# Designing a minibinder against very-short-patch-repair endonuclease

The target is very-short-patch-repair endonuclease from Saccharopolyspora.

Target sequence: MDGRAESIPESVLRVELNLRGLDPTSQLEVFAEGRFIARVDLAFPAERVAVEYDGHWHAGPEQFRRDEARRLRLNESGWIVIVVTNKHMQTSIDHVVSSIHEALTHRRNGSFN

Starting minibinder: MIKVEDLPEEFKEFLKYFAKFYDYYIESIIEVENGYAVKIVGIRAGTNYPPMTFYVLAKKENQ

Backbone model:
């Protein structure tokens, strides 16, 4: 099977989140008005927070445009998207988790949908 | 050109919250059907950690 499976970095990120009390849904397919928008690496559906591992930190212009367009569609559907790189995983994982907690807290308080 | 001051008030409240945790800049604001897609690049306040990118929708106010 091709690149639809959770990758090793995504699995590591999920485990790190689990160890810190966060329980995202892996590989969530997002739909808006019955149309497929994107498959999100790690998702918190109730809060509409998406966490994506970006293994293509230097991706060419075409891949960059496709990624940006996909994230724009997620945004239009009400999702916050947080992008995590390998460098974050290696140097600042506790702050990645904090960033996710802060986004979840904001959404749970209901002051911004 | 869309500026932060033109964004909905609820989104400006989000930015005040976000500023508690990040030194940030707005990389882009793109008008979309239901608001503004805002790309934010932030460095965790008080650190030299790698910048993080956040994509957040600023919904249009009901005004």
């Amino acid at each position: 099977m091709d690149g639809r499976a959770e990758s090793i970095p995504e699995s590591v990120l999920r485990v790190e989140l689990n160890l810190r009390g966060l329980d995202p849904t892996s590989q969530l397919e997002v739909f808006a008005e019955g149309r497929f928008i994107a498959r999100v690496d790690l998702a918190f559906p109730a809060e509409r927070v998406a966490v994506e591992y970006d293994g293509h930190w230097h991706a060419g212009p075409e891949q960059f445009r496709r990624d940006e367009a996909r994230r724009l569609r997620l945004n239009e559907s009400g999702w916050i998207v947080i992008v995590v790189t390998n460098k974050h995983m290696q140097t600042s994982i506790d702050h990645v988790v904090s960033s996710i907690h802060e986004a979840l807290t904001h959404r749970r308080n209901g002051s911004f949908n | 050109m869309i500026k932060v001051e033109d964004l909905p008030e609820e989104f400006k409240e989000f930015l005040k919250y976000f500023a508690k945790f990040y030194d940030y800049y707005i990389e882009s604001i793109i008008e979309v059907e239901n608001g503004y897609a805002v790309k934010i690049v932030g460095i965790r306040a008080g650190t030299n950690y790698p910048p993080m990118t956040f994509y957040v929708l600023a919904k249009k106010e009901n005004q």

All structures and binding outcomes here are computed predictions, and none has been measured.

## The binder's strands and helix

Problem: Trial 1 makes the binder swaps Pro50Lys + Tyr55Leu, in a loop and the third strand. What happens?

Solution: Affinity is expected to fall sharply, and the starting sequence remains the working design. Pro50 lay against target Lys87 and His88, while Tyr55 hydrogen-bonded to target Glu68 and rested on Arg71, Val81 and Val83. The variant cannot be placed reliably. Leucine lacks tyrosine's reach and hydroxyl, and lysine brings like charge near Lys87, so either could be responsible.

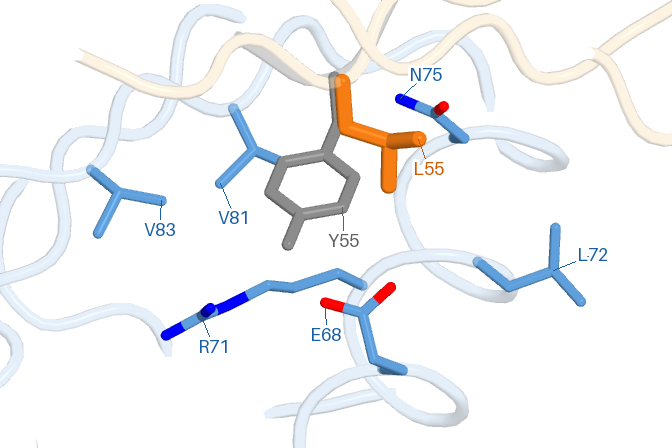
Tyr55Leu, laid onto the earlier pose near target Glu68, Arg71 and Val81, with the old side chain gray, the new one orange and target residues blue. Each close-up shows one of several predicted models, with close polar atoms joined by dashes; the discussion ignores those that don't recur across predictions.

Problem: Trial 2 tries Phe21Tyr + Val56Ile, in the helix and third strand. Do these small additions help?

Solution: The pair is expected to reduce affinity and is dropped. Position 21 still meets target Glu102, and position 56 keeps its contact with Ile80 and backbone bond to Asn75. However, binder Tyr17 loses its hydrogen bond to the Glu102 backbone, suggesting that added bulk nudges the helix.

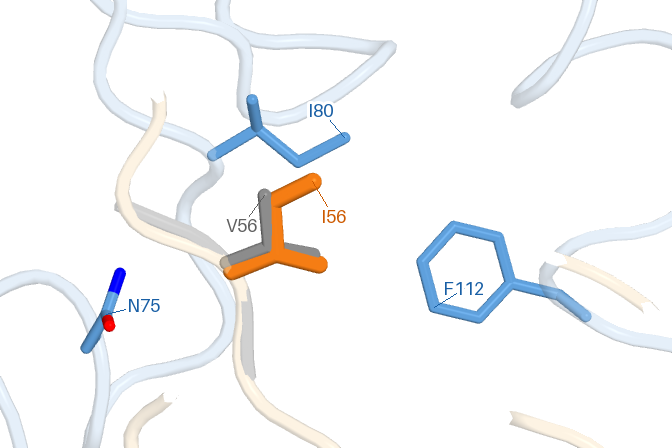
Val56Ile beside target Asn75, Ile80 and Phe112.

Problem: How does Arg44Asn, in the second strand, fare in trial 3?

Solution: A large loss of affinity is predicted, so arginine stays. Arg44 lay along target His95, hydrogen-bonded to it and formed a salt bridge with Glu102. With short, neutral asparagine, no dependable complex emerges, probably because both reach and charge matter.

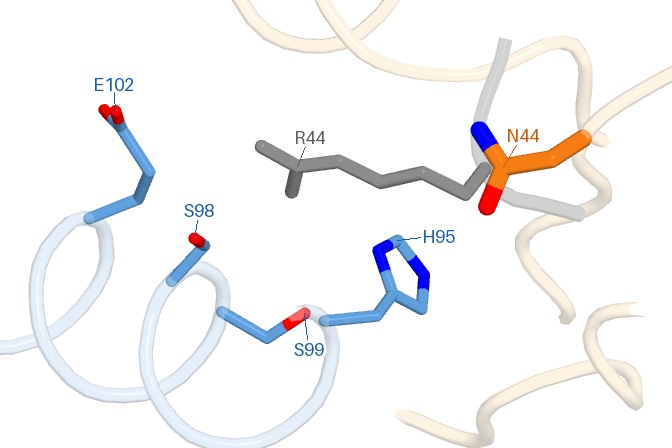
Arg44Asn near target His95, Ser99 and Glu102.

## Around target His95 and Asn75

Problem: Trial 4 combines Glu10Lys + Tyr49Asp, in the helix and the loop before the third strand. What follows?

Solution: This pair is expected to enhance affinity greatly and enters the working design. Tyr49 leaned on target Ser92 and His95. Asp49 keeps that contact and adds a hydrogen bond to His95, a natural partner for a carboxylate, while binder Thr47 also settles against His95. Glu10 only grazed target Ser111, and Lys10 has no lasting partner. Aspartate is the likelier cause, though neither swap is tested alone.

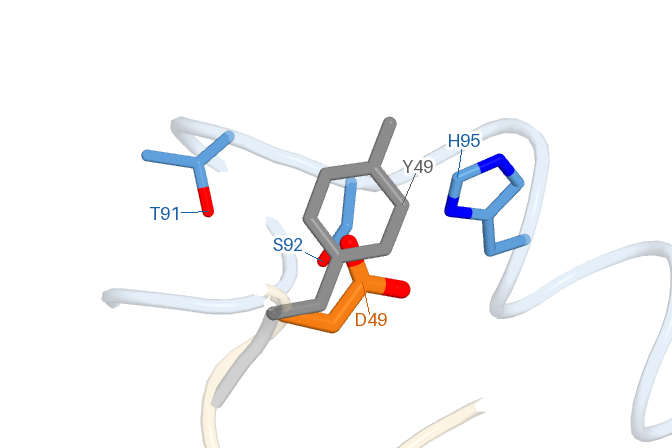
Tyr49Asp beside target Thr91, Ser92 and His95.

Problem: Can the third strand accept Phe54Val + Tyr55Arg in trial 5?

Solution: Predicted affinity drops steeply, and both swaps are discarded. Phe54 sat against target Ile82 and Ser99, and Tyr55 paired its backbone with Val81. The binder now adopts another pose, with Arg55 bonding to the backbone of target Asp2, Gly3 and Glu6, and Val54 skimming Glu6, Ser11 and Arg14. The two aromatics probably help anchor the original arrangement.

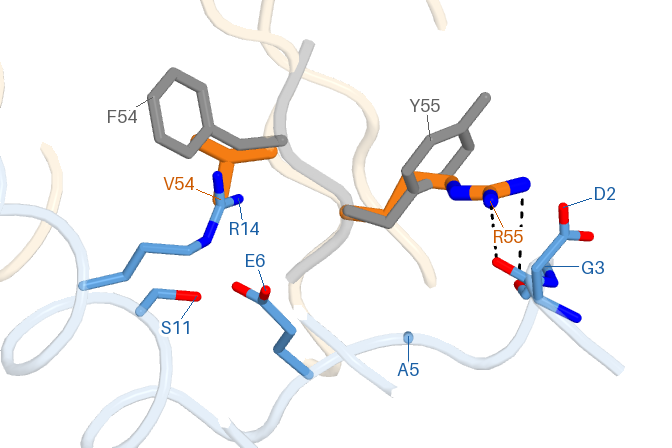
Phe54Val + Tyr55Arg near target Asp2, Gly3, Glu6 and Arg14, with the earlier binder laid onto the variant's pose.

Problem: Trial 6 adds a hydroxyl to the second strand with Ala37Ser. What does it do?

Solution: It is expected to enhance affinity and is carried forward. Alanine only brushed target Leu72 and Asn75, whereas serine sits against Asn75 and hydrogen-bonds to it. Binder Ile30 also reaches Leu72, and the backbone of binder Glu33 bonds to Glu76, suggesting a snugger fit along this target helix.

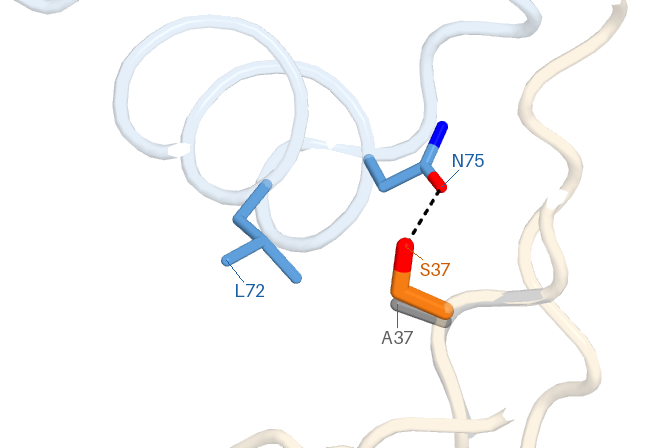
Ala37Ser beside target Leu72 and Asn75.

Problem: What comes of Tyr22Met, in the first strand, in trial 7?

Solution: The swap is expected to reduce affinity and is not kept. Methionine touches target His95 but cannot reproduce tyrosine's hydrogen bond to Ser99. Some new contacts appear nearby, yet binder Arg44 loses its salt bridge to Glu102 and Asp49 its bond to His95. Tyrosine may help organize this polar network.

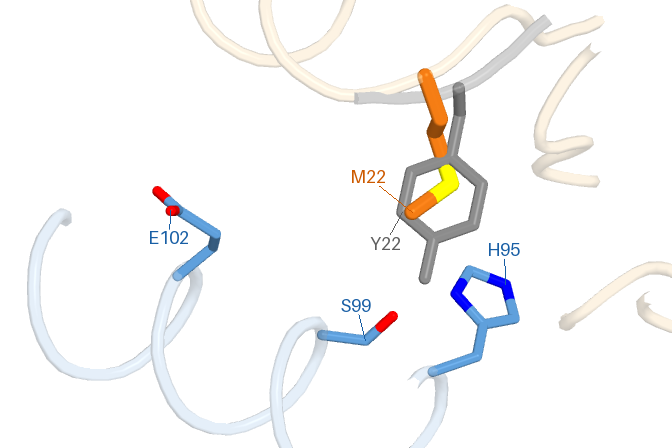
Tyr22Met near target His95, Ser99 and Glu102.

## The margins of the interface

Problem: Does Lys20Arg, in the helix, matter in trial 8?

Solution: Affinity is expected to stay about the same, so the working design keeps lysine. Neither side chain engages the target consistently, and the charge is preserved.

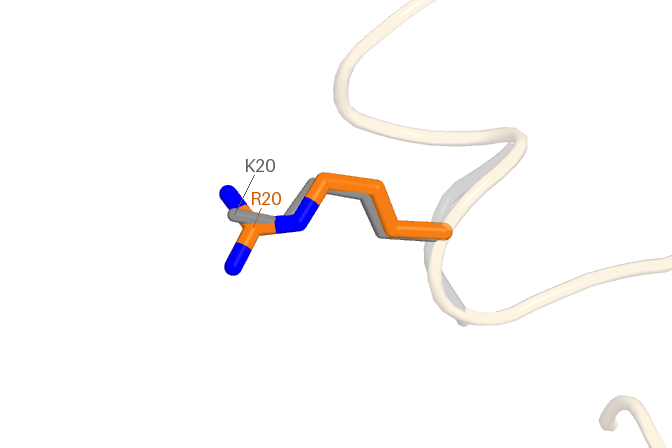
Lys20Arg, with no target residue near enough to draw.

Problem: Trial 9 introduces Ser37Pro + Ala45Lys + Asn48Asp, in the second strand and following loop. How does the trio fare?

Solution: Enhanced affinity is predicted, and all three join the working design. Pro37 trades serine's bond to target Asn75 for nonpolar contact with Leu72, so that bond is evidently optional. Binder Asp49 gains a hydrogen bond to Ser92 and Leu57 reaches Glu76, although the backbone bonds from binder Glu33 to Glu76 and from Tyr55 to Asn75 disappear. Positions 45 and 48 stay clear of the target but could shape the loop, so no single swap can take the credit.

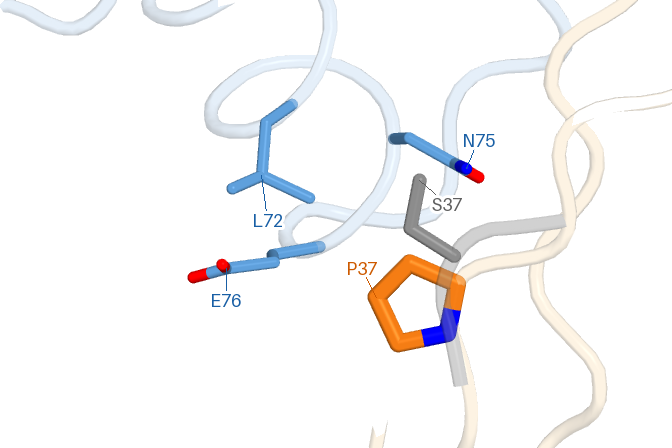
Ser37Pro beside target Leu72, Asn75 and Glu76.

## The third strand and its neighboring loop

Problem: Trial 10 makes Tyr55Gln alone. Can an amide stand in for the ring?

Solution: Affinity is expected to fall sharply, so tyrosine stays. Glutamine preserves the backbone pairing with target Val81 and touches Asn75, but loses the hydrogen bond to Glu68 and the side-chain contacts with Arg71, Val81 and Val83. This site appears to need a broad ring with a polar tip, which also fits the leucine and arginine variants.

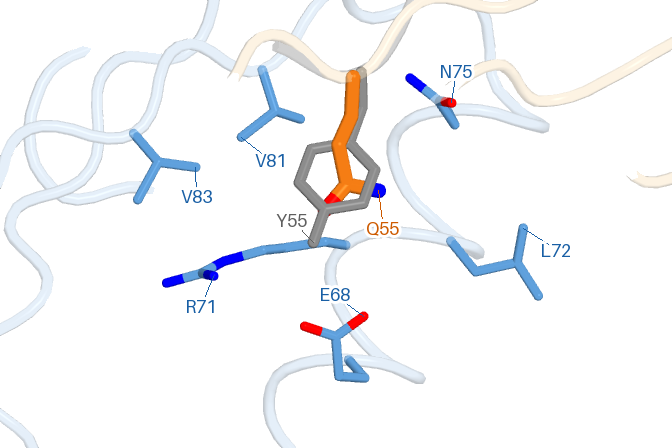
Tyr55Gln among target Glu68, Arg71, Asn75, Val81 and Val83.

Problem: What is the effect of Phe54Tyr + Val56Leu in trial 11?

Solution: The predicted reduction in affinity is large, and the pair is rejected. Locally things look favorable: Tyr54 keeps phenylalanine's contacts and adds hydrogen bonds to target His95 and Ser99, while Leu56 still meets Ile80. But binder Tyr17 and Phe21 both lose hold of target Glu102. As in trial 2, larger side chains may displace the helix, here outweighing the new bonds.

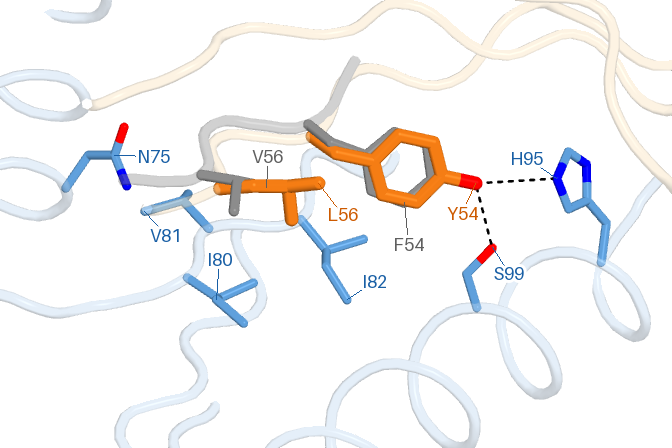
Phe54Tyr + Val56Leu near target Ile80, Ile82, His95 and Ser99.

Problem: Trial 12 shifts a negative charge from loop to strand with Asp49Asn + Met52Glu. What results?

Solution: This is expected to reduce affinity greatly and is set aside. Asp49 bonded to target Ser92 and His95, while Met52 nestled among Ile82, His88 and Val96. The variant has no trustworthy placement. Burying glutamate in that largely nonpolar pocket is a plausible cause, though neutralizing Asp49 may contribute.

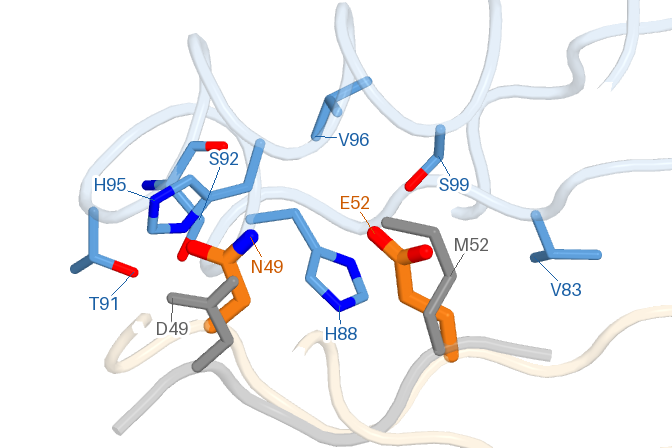
Asp49Asn + Met52Glu, laid onto the earlier pose near target His88, Ser92, His95 and Val96.

## The binder's helix and its contacts across the interface

Problem: How does the working design respond to Phe14Ile + Arg44Asn in trial 13?

Solution: Predicted affinity falls a long way, and neither swap is kept. Phe14 rested on target His106, whereas Ile14 meets Phe112. Asn44 still touches His95 but cannot form the salt bridge to Glu102, and binder Phe21 loses Glu102 too. Trial 3 suggests that removing arginine could suffice, leaving isoleucine's share uncertain.

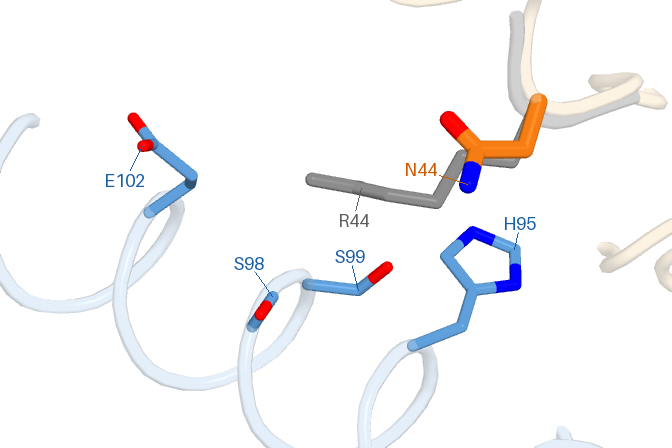
Arg44Asn beside target His95, Ser98, Ser99 and Glu102.

Problem: Trial 14 shortens a helix side chain with Glu13Asp. Does length count here?

Solution: Little change in affinity is expected, and glutamate is retained. Glu13 touched target Phe112 and Asn113, at the end of the chain, and aspartate no longer holds either. These peripheral contacts seem to contribute little.

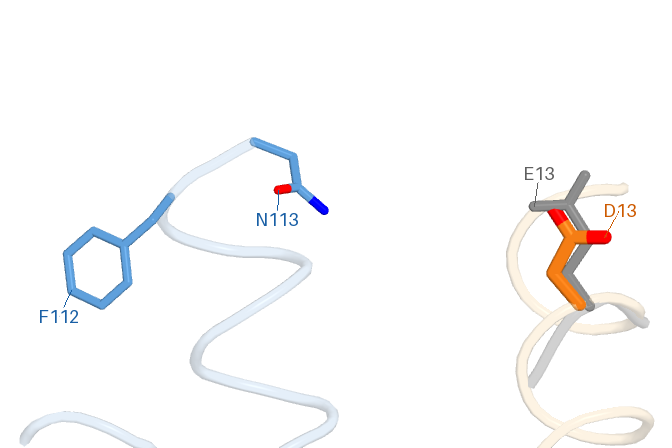
Glu13Asp near target Phe112 and Asn113.

Problem: What do Glu13His + Thr47Gln + Pro50Tyr do in trial 15?

Solution: Together they are expected to reduce affinity sharply, and the working design stands. His13 loses target Phe112 and Asn113, a loss tolerated in trial 14, and Gln47 keeps threonine's contact with His95. Tyr50 retains Lys87 and the backbone bond to His88 but no longer nestles against that histidine. Binder Asp49 also sits less closely on Ser92 and His95, so a distorted loop is a reasonable suspect.

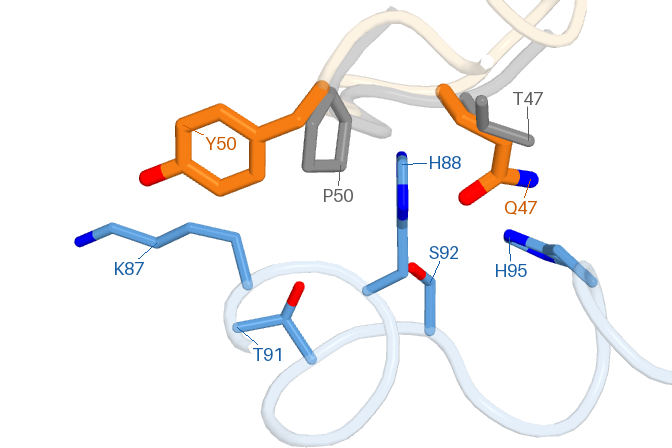
Thr47Gln + Pro50Tyr near target Lys87, His88, Ser92 and His95.

Problem: Trial 16 pairs Phe21Ile + Leu57Thr, in the helix and third strand. What is the outcome?

Solution: Reduced affinity is predicted, so both are left behind. Thr57 adds hydrogen bonds to target Asn75 but gives up leucine's close fit against Asn75 and Glu76. Ile21 still touches Glu102, and binder Tyr22 gains a bond to it, yet Tyr17 lets go of that residue. The new polar bonds apparently do not repay the lost contacts.

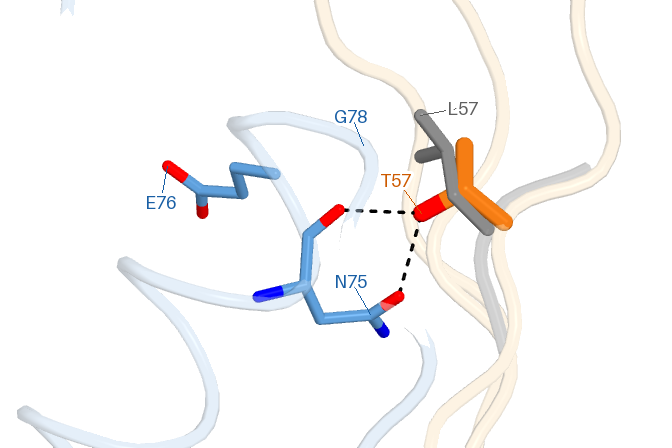
Leu57Thr beside target Asn75, Glu76 and Gly78.

Problem: How does the loop take Asp49Ser + Pro50Ser in trial 17?

Solution: Affinity is expected to drop markedly, and the swaps are not adopted. Ser49 only grazes target Ser92 and His95, without aspartate's hydrogen bonds. Ser50 keeps the backbone bond to His88 but loses proline's contact with Lys87 and His88. The loop probably gives up both grip and rigidity.

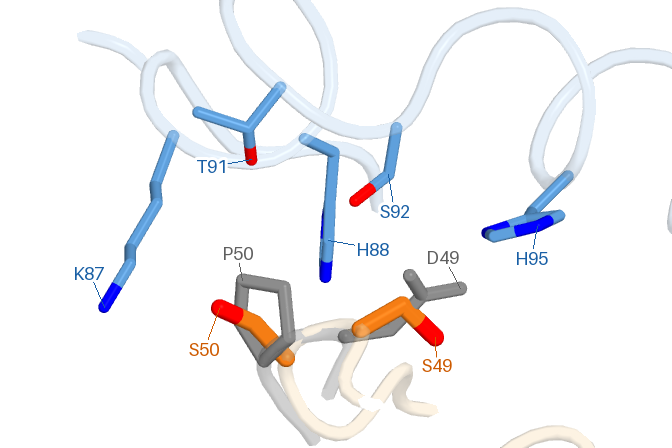
Asp49Ser + Pro50Ser near target Lys87, His88, Ser92 and His95.

## The whole interface

The best design overall comes from trial 9 and carries Glu10Lys + Ala37Pro + Ala45Lys + Asn48Asp + Tyr49Asp. Its interface is modelled with confidence, and its predicted affinity is far higher than the starting design's.

Final sequence: MIKVEDLPEKFKEFLKYFAKFYDYYIESIIEVENGYPVKIVGIRKGTDDPPMTFYVLAKKENQ

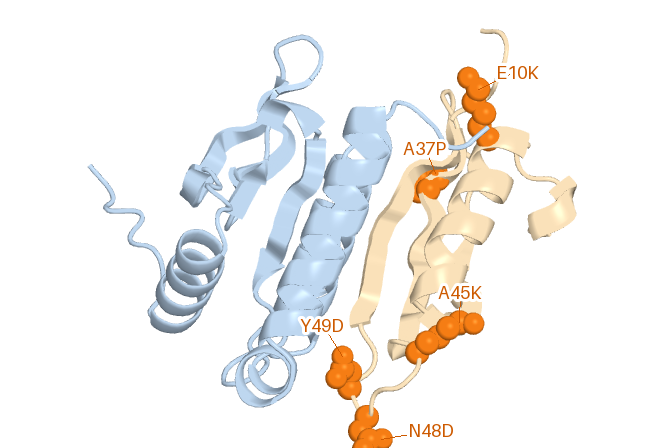
The final complex, with the target pale blue, the binder pale orange and side chains that differ from the start as orange spheres.

The predictions favor a binder strand that pairs with target Val81 and Val83. On it, they favor tyrosine at 55 to reach target Glu68 and cover Arg71, and nonpolar Met52, Phe54, Val56 and Leu57 along the surface from target Val96 past Ile82 and Ile80 to Asn75.

Around target Ser92, His95, Ser99 and Glu102, they favor well-placed polar groups: binder Asp49, a long, positive Arg44 and the hydroxyl of Tyr22. Pro50 suits target Lys87 and His88, while binder Phe14, Tyr17 and Phe21 cover Glu102 and His106. Position 37 accommodates a compact serine or proline, and positions 13 and 20 tolerate conservative swaps.

The predictions argue most directly against replacing binder Tyr55, Arg44 or Tyr22. On the weaker evidence of combined swaps, they also disfavor charge at 52, added bulk at 54 or 56, replacing Asp49 or Pro50, and gaining hydrogen bonds at the cost of the helix's fit against target Glu102.